A single arginine gives this site its character. It sits on a helix of the target, a bacterial DUF4440 domain-containing protein, and carries positive charge at the edge of an otherwise largely greasy patch. The binder is a nanobody (VHH). Effects on binding, like the structures themselves, are computed: sensible estimates from a structure prediction model, presumably, and not laboratory measurements.

Target sequence: MKVKVLSIKPLTEDVAIVLTASGAGKDATIRYEKLQTLMMIRRSDRWTCAAFQNTDMSPRAKSLYNSSQ

Starting nanobody: QVQLVESGGGSVQAGGSLRLSCAASGQTNKVYAYGWFRQAPGKEREGVAALNILLDATYYADSVKGRFTVSLDNAKNTVYLQMNSLKPEDTALYYCAASKKVDVTGTRREDFAYWGQGTQVTVSA

Predicted complex (target, then binder):
Amino acid sequence: MKVKVLSIKPLTEDVAIVLTASGAGKDATIRYEKLQTLMMIRRSDRWTCAAFQNTDMSPRAKSLYNSSQ
Amino acid sequence: QVQLVESGGGSVQAGGSLRLSCAASGQTNKVYAYGWFRQAPGKEREGVAALNILLDATYYADSVKGRFTVSLDNAKNTVYLQMNSLKPEDTALYYCAASKKVDVTGTRREDFAYWGQGTQVTVSA
């Protein structure tokens, strides 16, 4: 399994939204098929995941993302 | 790098409908969001609708929800704005916009780097 960080969007100094994509395969044949959204919070200088969602990419999203890699 | 050309503007009476088109060309395989914005005389450009291709999500300004629909014909690289139940206050110059950002989740002007020249929509009472 391969995971790629797509964006980190700070909402506050202690809250960030992280968007990732995940897929399977080897090297140049990796097919990204799922997106993850993580709500990260900082408490006492440590970041933890407060919420997580894992969703399938739509066919359009899969085609666009995998072809642009 | 990304070129956008709007069409479909015109004059219509209140209650009418128009469909705007935006033909995208260039590095469209790196565009993850399209948006529609409008600017009336004497007012700031405001977000109307946006579509995030990666997130498969659409966003609308409160003033147009239920009346306007943004969509994409991926095969033609053409973005549409279907405008129904038009009101005089919808009168504006309408702009198509594009973004290479993967995380566009609204109609913020700052998220869009590429802009068309605009097409005029005039709604008469």

Numbering runs sequentially along each chain as shown, not by an antibody scheme. The arginine is target Arg60. Around it lie target Leu64 and Tyr65 on helices, Leu6, Ser7, Lys9, Leu19 and Leu35 on strands, and Met57 and Ser58 in a loop. In the starting model, the nanobody's Ile53 (CDR2), Leu72 and Asn74 (both framework) contacted target Arg60, with the backbone of Leu72 also hydrogen-bonding to it. CDR1 and the rest of CDR2 covered the neighboring nonpolar surface, while CDR3 reached the strand carrying Leu6, Ser7 and Lys9.

## First mutant: Tyr32 to Trp and Leu54 to Met

Tyr32, in CDR1, lay against target Leu64 and Tyr65 and hydrogen-bonded to target Ser68. Leu54, in CDR2, touched target Leu35 and Tyr65. With both substitutions made, predicted binding was improved, and the pair was carried forward. Trp32 kept its two helix contacts but lost the hydrogen bond, while Met54 added target Leu6 and Met57 to its neighbors. The likely gain was broader nonpolar contact, though the two effects cannot be separated.

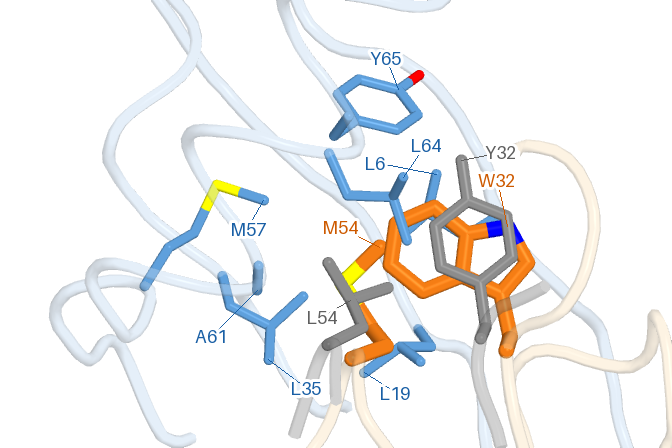
Tyr32 to Trp and Leu54 to Met, with old side chains gray, new ones orange, and target residues including Leu6, Leu35, Met57, Leu64 and Tyr65 blue. The close-ups each come from a single predicted structure, whose polar contacts are dashed; the text counts only contacts that most of the models share.

## Second mutant: Val102 to Ala

Val102, in CDR3, rested against target Leu6. This lone substitution shortened the side chain while keeping it nonpolar. It was computed to be strongly unfavorable, so the current lead stood. The model no longer placed the interface with confidence, leaving no dependable new contacts to describe. Ala probably offered too little nonpolar surface to target Leu6.

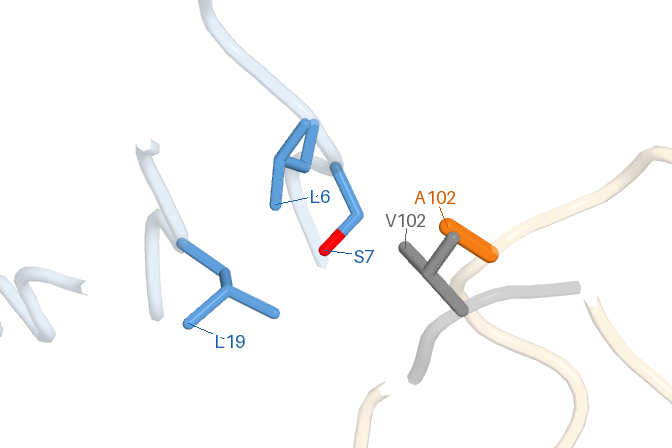
Val102 to Ala, shown with target Leu6, Ser7 and Leu19.

## Third mutant: Leu55 to Phe

Leu55, in CDR2, made nonpolar contact with target Leu19. Phe put a larger, aromatic side chain in its place. Predicted binding was weaker, and the substitution was dropped. Phe55 still touched target Leu19, but contacts nearby were lost: Met54 with target Tyr65, Asn74 with target Arg60, and the hydrogen bond from the Leu72 backbone to target Arg60. The added bulk may have disturbed these neighbors.

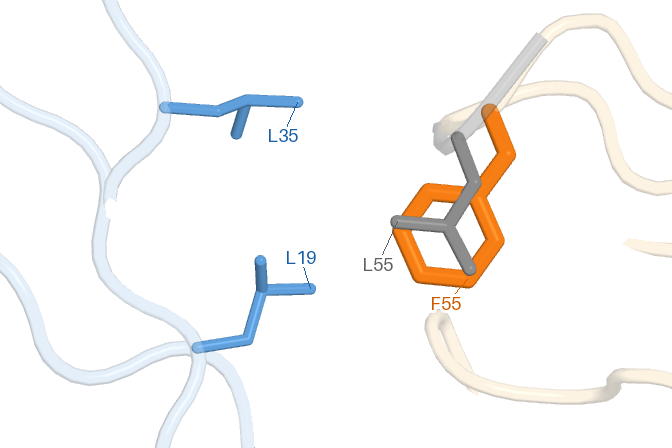
Leu55 to Phe, shown with target Leu19 and Leu35.

## Fourth mutant: Leu55 to Ile and Asp103 to Gln

Leu55 again started in contact with target Leu19. Asp103, in CDR3, touched target Ser7 and Lys9, with a hydrogen bond to Ser7 and another from its own backbone to Lys9. The double substitution was predicted to diminish binding severely, and the current lead was kept. No reliable interface remained to inspect. Replacing Asp with neutral Gln removed a negative charge beside a target lysine, a plausible cost, but the share due to Ile55 is unknown.

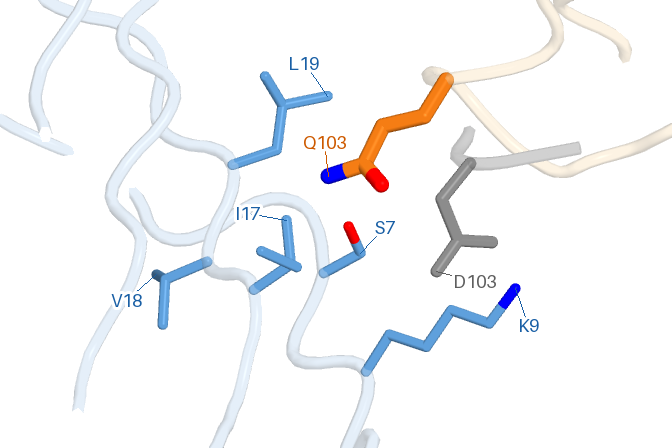
Asp103 to Gln, shown with target Ser7, Lys9, Ile17, Val18 and Leu19.

## Fifth mutant: Val102 to Glu

Val102 still sat against target Leu6. Here Glu replaced it, bringing a longer side chain and a negative charge. Predicted binding was far weaker, and the current lead did not change. The model gave no trustworthy placement for Glu102. A charged group is probably a poor partner for the nonpolar side chain of target Leu6.

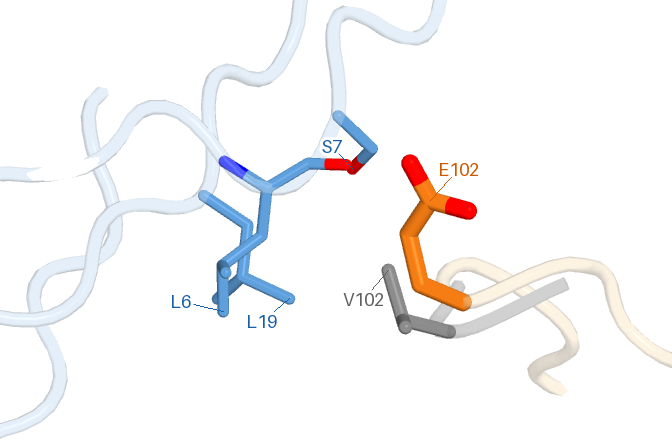
Val102 to Glu, laid onto the earlier design's pose, with target Leu6, Ser7 and Leu19.

## Sixth mutant: Val31 to Phe

Val31, in CDR1, had only a marginal contact with target Leu64. Phe made this side chain larger and aromatic. The substitution was predicted to boost binding and became part of the current lead. Even so, Phe31 met target Leu64 no more firmly than Val31 had. The modelled contacts do not explain the gain.

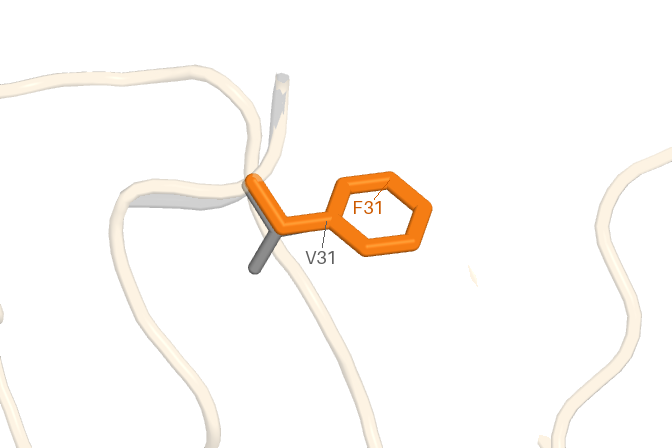
Val31 to Phe, with no target residue close enough to be drawn.

## Seventh mutant: Val102 to Ile and Asp103 to Thr

These adjacent CDR3 residues met the same target strand: Val102 at Leu6, Asp103 at Ser7 and Lys9. Ile lengthened the first side chain, and Thr made the second neutral. Together they were computed to be highly unfavorable, and neither was retained. The interface could not be modelled with confidence. Loss of the negative charge near target Lys9 is one likely contributor; whether Ile102 also did harm cannot be told.

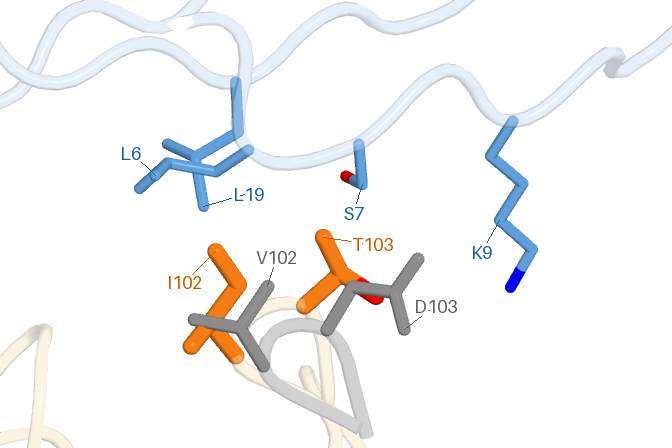
Val102 to Ile and Asp103 to Thr, shown with target Leu6, Ser7, Lys9 and Leu19.

## Eighth mutant: Leu55 to Gly and Asp103 to Ser

Leu55 supplied the contact with target Leu19, and Asp103 those with target Ser7 and Lys9. Gly removed the first side chain altogether; Ser replaced the second with a small, neutral, polar one. Predicted binding was drastically reduced, leaving the current lead in place. No firm contacts could be read from the new model. Lost nonpolar surface and lost charge could each have contributed, and the pairing hides their separate weights.

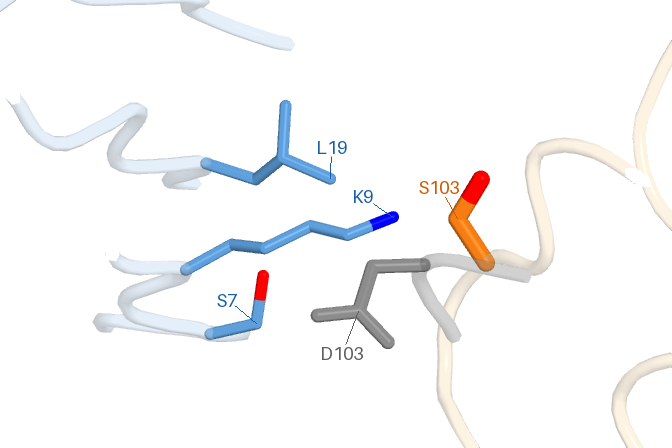
Asp103 to Ser, laid onto the earlier design's pose, with target Ser7, Lys9 and Leu19.

## Ninth mutant: Trp32 to Leu and Met54 to Gln

In the current lead, Trp32 touched target Ala61, Leu64 and Tyr65, while Met54 reached target Leu6, Leu35, Met57 and Tyr65. This mutant gave up the aromatic ring at 32 and put a polar side chain at 54. The pair was predicted to diminish binding by a wide margin, so both original residues stayed. The model did not settle on a dependable interface. Less nonpolar contact across this patch is the probable reason, with the blame unassigned between the two.

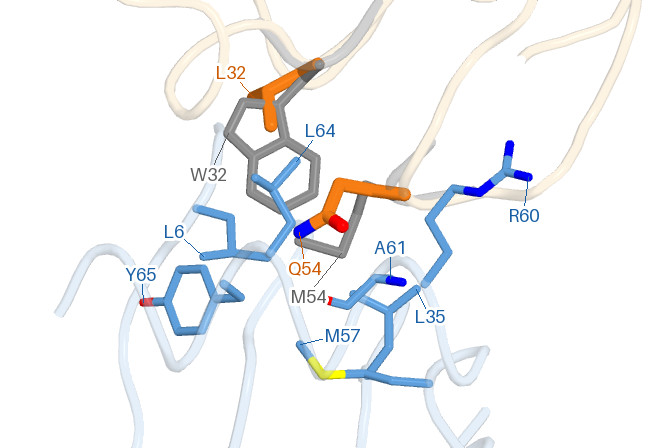
Trp32 to Leu and Met54 to Gln, laid onto the earlier design's pose, with target Leu6, Leu35, Met57, Arg60, Ala61, Leu64 and Tyr65.

## Tenth mutant: Phe31 to Tyr and Leu55 to Ile

Phe31 lay at the margin of the interface near target Leu64, and Leu55 contacted target Leu19. Tyr added a hydroxyl to the first ring, while Ile changed the branching of the second side chain at nearly constant size. Much weaker binding was predicted, and the current lead was unchanged. Without a confident interface, the contacts offer no explanation, nor do they show which substitution mattered.

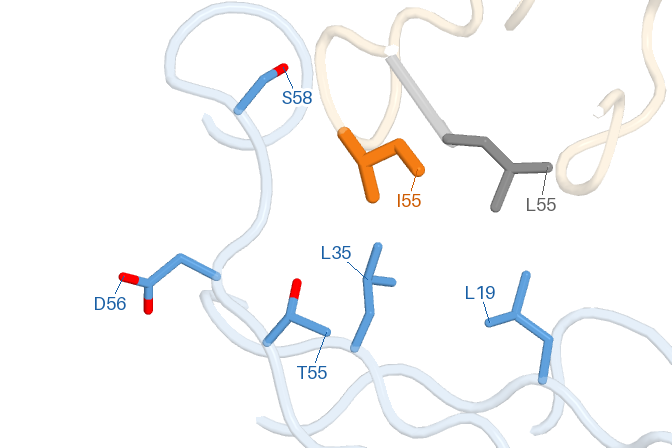
Leu55 to Ile, shown with target Leu19, Leu35, Thr55, Asp56 and Ser58.

## Eleventh mutant: Asp56 to Leu and Asp103 to Asn

Asp56, in CDR2, touched target Ser58; Asp103 held its contacts with target Ser7 and Lys9. Leu made position 56 nonpolar, and Asn kept roughly the size of Asp at 103 without its charge. This combination was computed to be very unfavorable and went no further. Its interface was not reliably placed. Two negative charges had gone, and the one near target Lys9 was probably missed, though Leu56 may also have hurt.

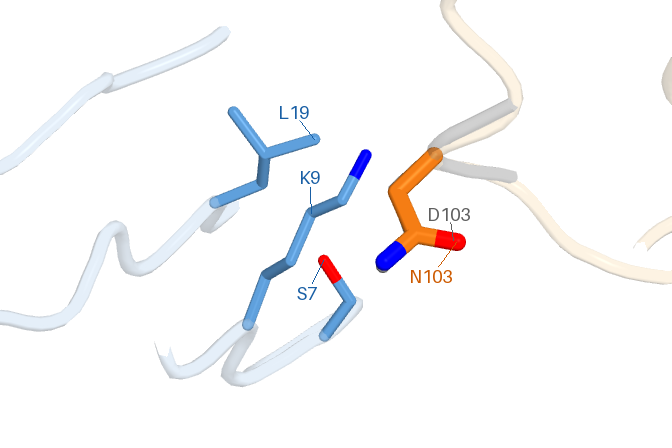
Asp103 to Asn, laid onto the earlier design's pose, with target Ser7, Lys9 and Leu19.

## Twelfth mutant: Ile53 to Phe and Asp56 to His

Ile53 made contact with target Arg60 and Leu64, and Asp56 with target Ser58. Phe enlarged the first side chain; His replaced the acid at the second with a ring. Predicted binding was greatly reduced, so the current lead carried on. No contacts could be assigned securely. Phe53 may have been too bulky, but His56 changed at the same time, so the cause stays open.

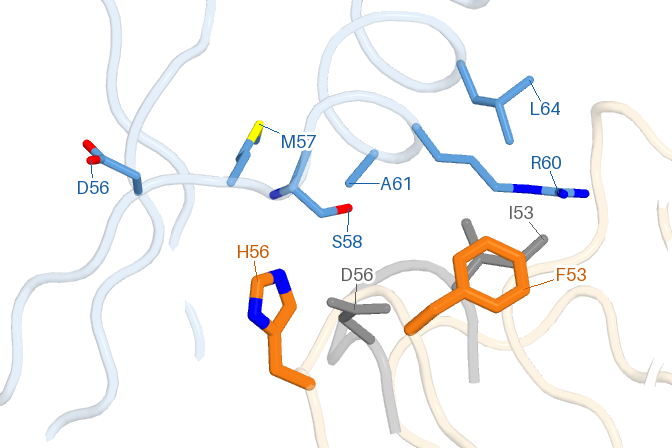
Ile53 to Phe and Asp56 to His, shown with target Asp56, Met57, Ser58, Arg60, Ala61 and Leu64.

## Thirteenth mutant: Asn29 to Val and Leu51 to Glu

Asn29, in CDR1, was only loosely near target Leu64 and Ser68, and Leu51, in CDR2, only loosely near target Arg60. Val made the first nonpolar; Glu gave the second a negative charge. Predicted binding was stronger, and both substitutions entered the current lead. Glu51 formed a salt bridge with target Arg60, a natural pairing of opposite charges and a likely source of the gain. Val29 made no steady contact, but the unchanged Lys30 now touched target Leu64 and hydrogen-bonded to the backbones of target Leu64 and Tyr65. Credit cannot be divided.

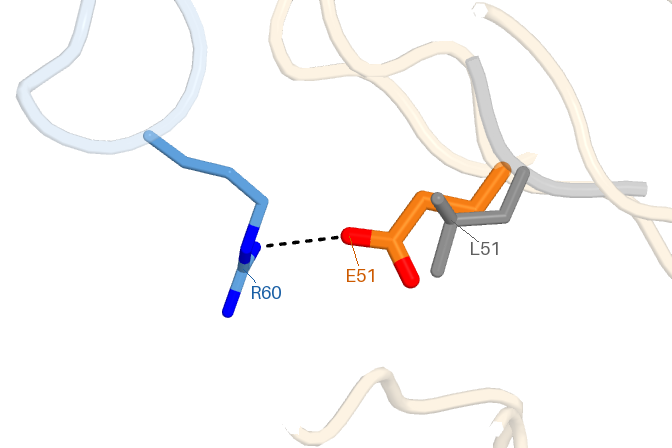
Leu51 to Glu, shown with target Arg60.

## Fourteenth mutant: Thr105 to Val

Thr105, in CDR3, hydrogen-bonded to target Lys9. Val is similar in size but has no hydroxyl. The substitution was computed to be unfavorable, and Thr105 was kept. Val105 had no steady contact with the target, and the hydrogen bond from the Leu72 backbone to target Arg60 also disappeared. Losing a polar partner for target Lys9 probably explains at least part of the drop.

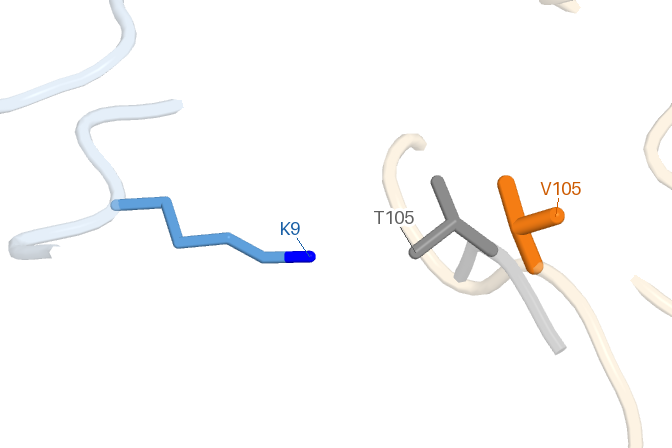
Thr105 to Val, shown with target Lys9.

## Fifteenth mutant: Lys100 to Arg and Thr107 to Val

Neither CDR3 residue had a steady contact with the target. Arg preserved the positive charge at 100, while Val replaced a polar side chain at 107. Predicted binding was essentially unchanged, and the current lead was not replaced. The new residues also stayed clear of the target, which fits the flat result.

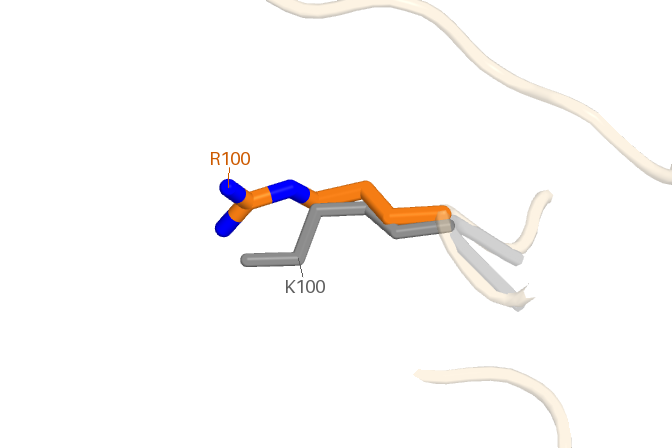
Lys100 to Arg, with no target residue close enough to be drawn.

## Sixteenth mutant: Ile53 to Phe and Asp103 to Gly

Ile53 touched target Arg60 and Leu64, and Asp103 again engaged target Ser7 and Lys9. Phe added bulk at 53, whereas Gly left no side chain at 103. Far weaker binding was predicted, and both substitutions were discarded. The model offered no confident interface. Loss of the acid near target Lys9 is a reasonable suspect, but Phe53 could have contributed.

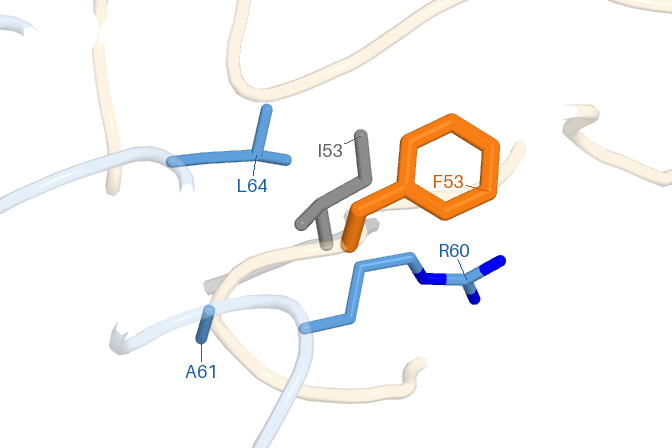
Ile53 to Phe, shown with target Arg60, Ala61 and Leu64.

## The final design

The overall best was the thirteenth mutant, which combined Val29, Phe31, Trp32, Glu51 and Met54. Its predicted binding was much stronger than that of the starting nanobody, and its modelled interface was confident.

Final nanobody: QVQLVESGGGSVQAGGSLRLSCAASGQTVKFWAYGWFRQAPGKEREGVAAENIMLDATYYADSVKGRFTVSLDNAKNTVYLQMNSLKPEDTALYYCAASKKVDVTGTRREDFAYWGQGTQVTVSA

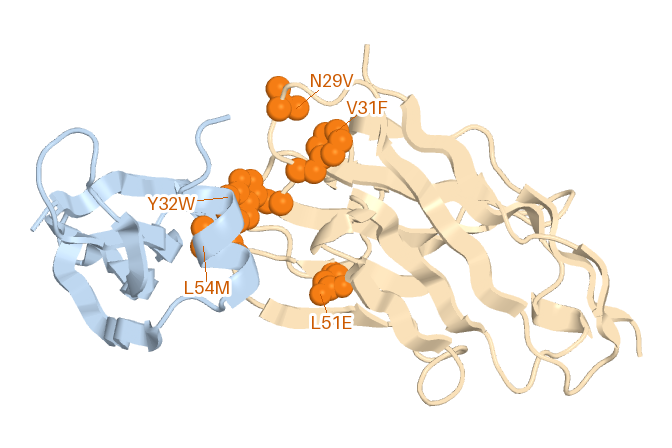
The whole final complex, with the target pale blue, the nanobody pale orange, and side chains that differ from the start shown as orange spheres.

## What this target wants from a binder

The predictions favored a nonpolar center with well-placed charge around it. In CDR3, Val102 against target Leu6 looked the most clearly demanding: Ala and Glu each failed badly alone, and Ile failed in company. Beside it, an acid at 103 suited target Ser7 and Lys9. Five neutral replacements all did poorly, though always alongside another substitution. Thr105 was worth keeping for its hydrogen bond to target Lys9.

In CDR2, Leu55 was the best choice tried against target Leu19. Phe alone was worse; Ile and Gly appeared only in failed pairs. The predictions also favored retaining Ile53 and Asp56, with less certainty because their replacements were never tested alone. Broad nonpolar side chains at 32 and 54, here Trp and Met, suited the patch around target Leu35, Leu64 and Tyr65. An acid at 51 could pair with target Arg60, and Lys30 could reach the nearby helix backbone. Phe31 was favored for reasons the contacts did not reveal.

The predictions advise against shrinking or charging position 102, neutralizing 103, or adding bulk at 55. Positions 100 and 107, away from the target, appeared more tolerant, but offered no predicted gain in the one pair tried.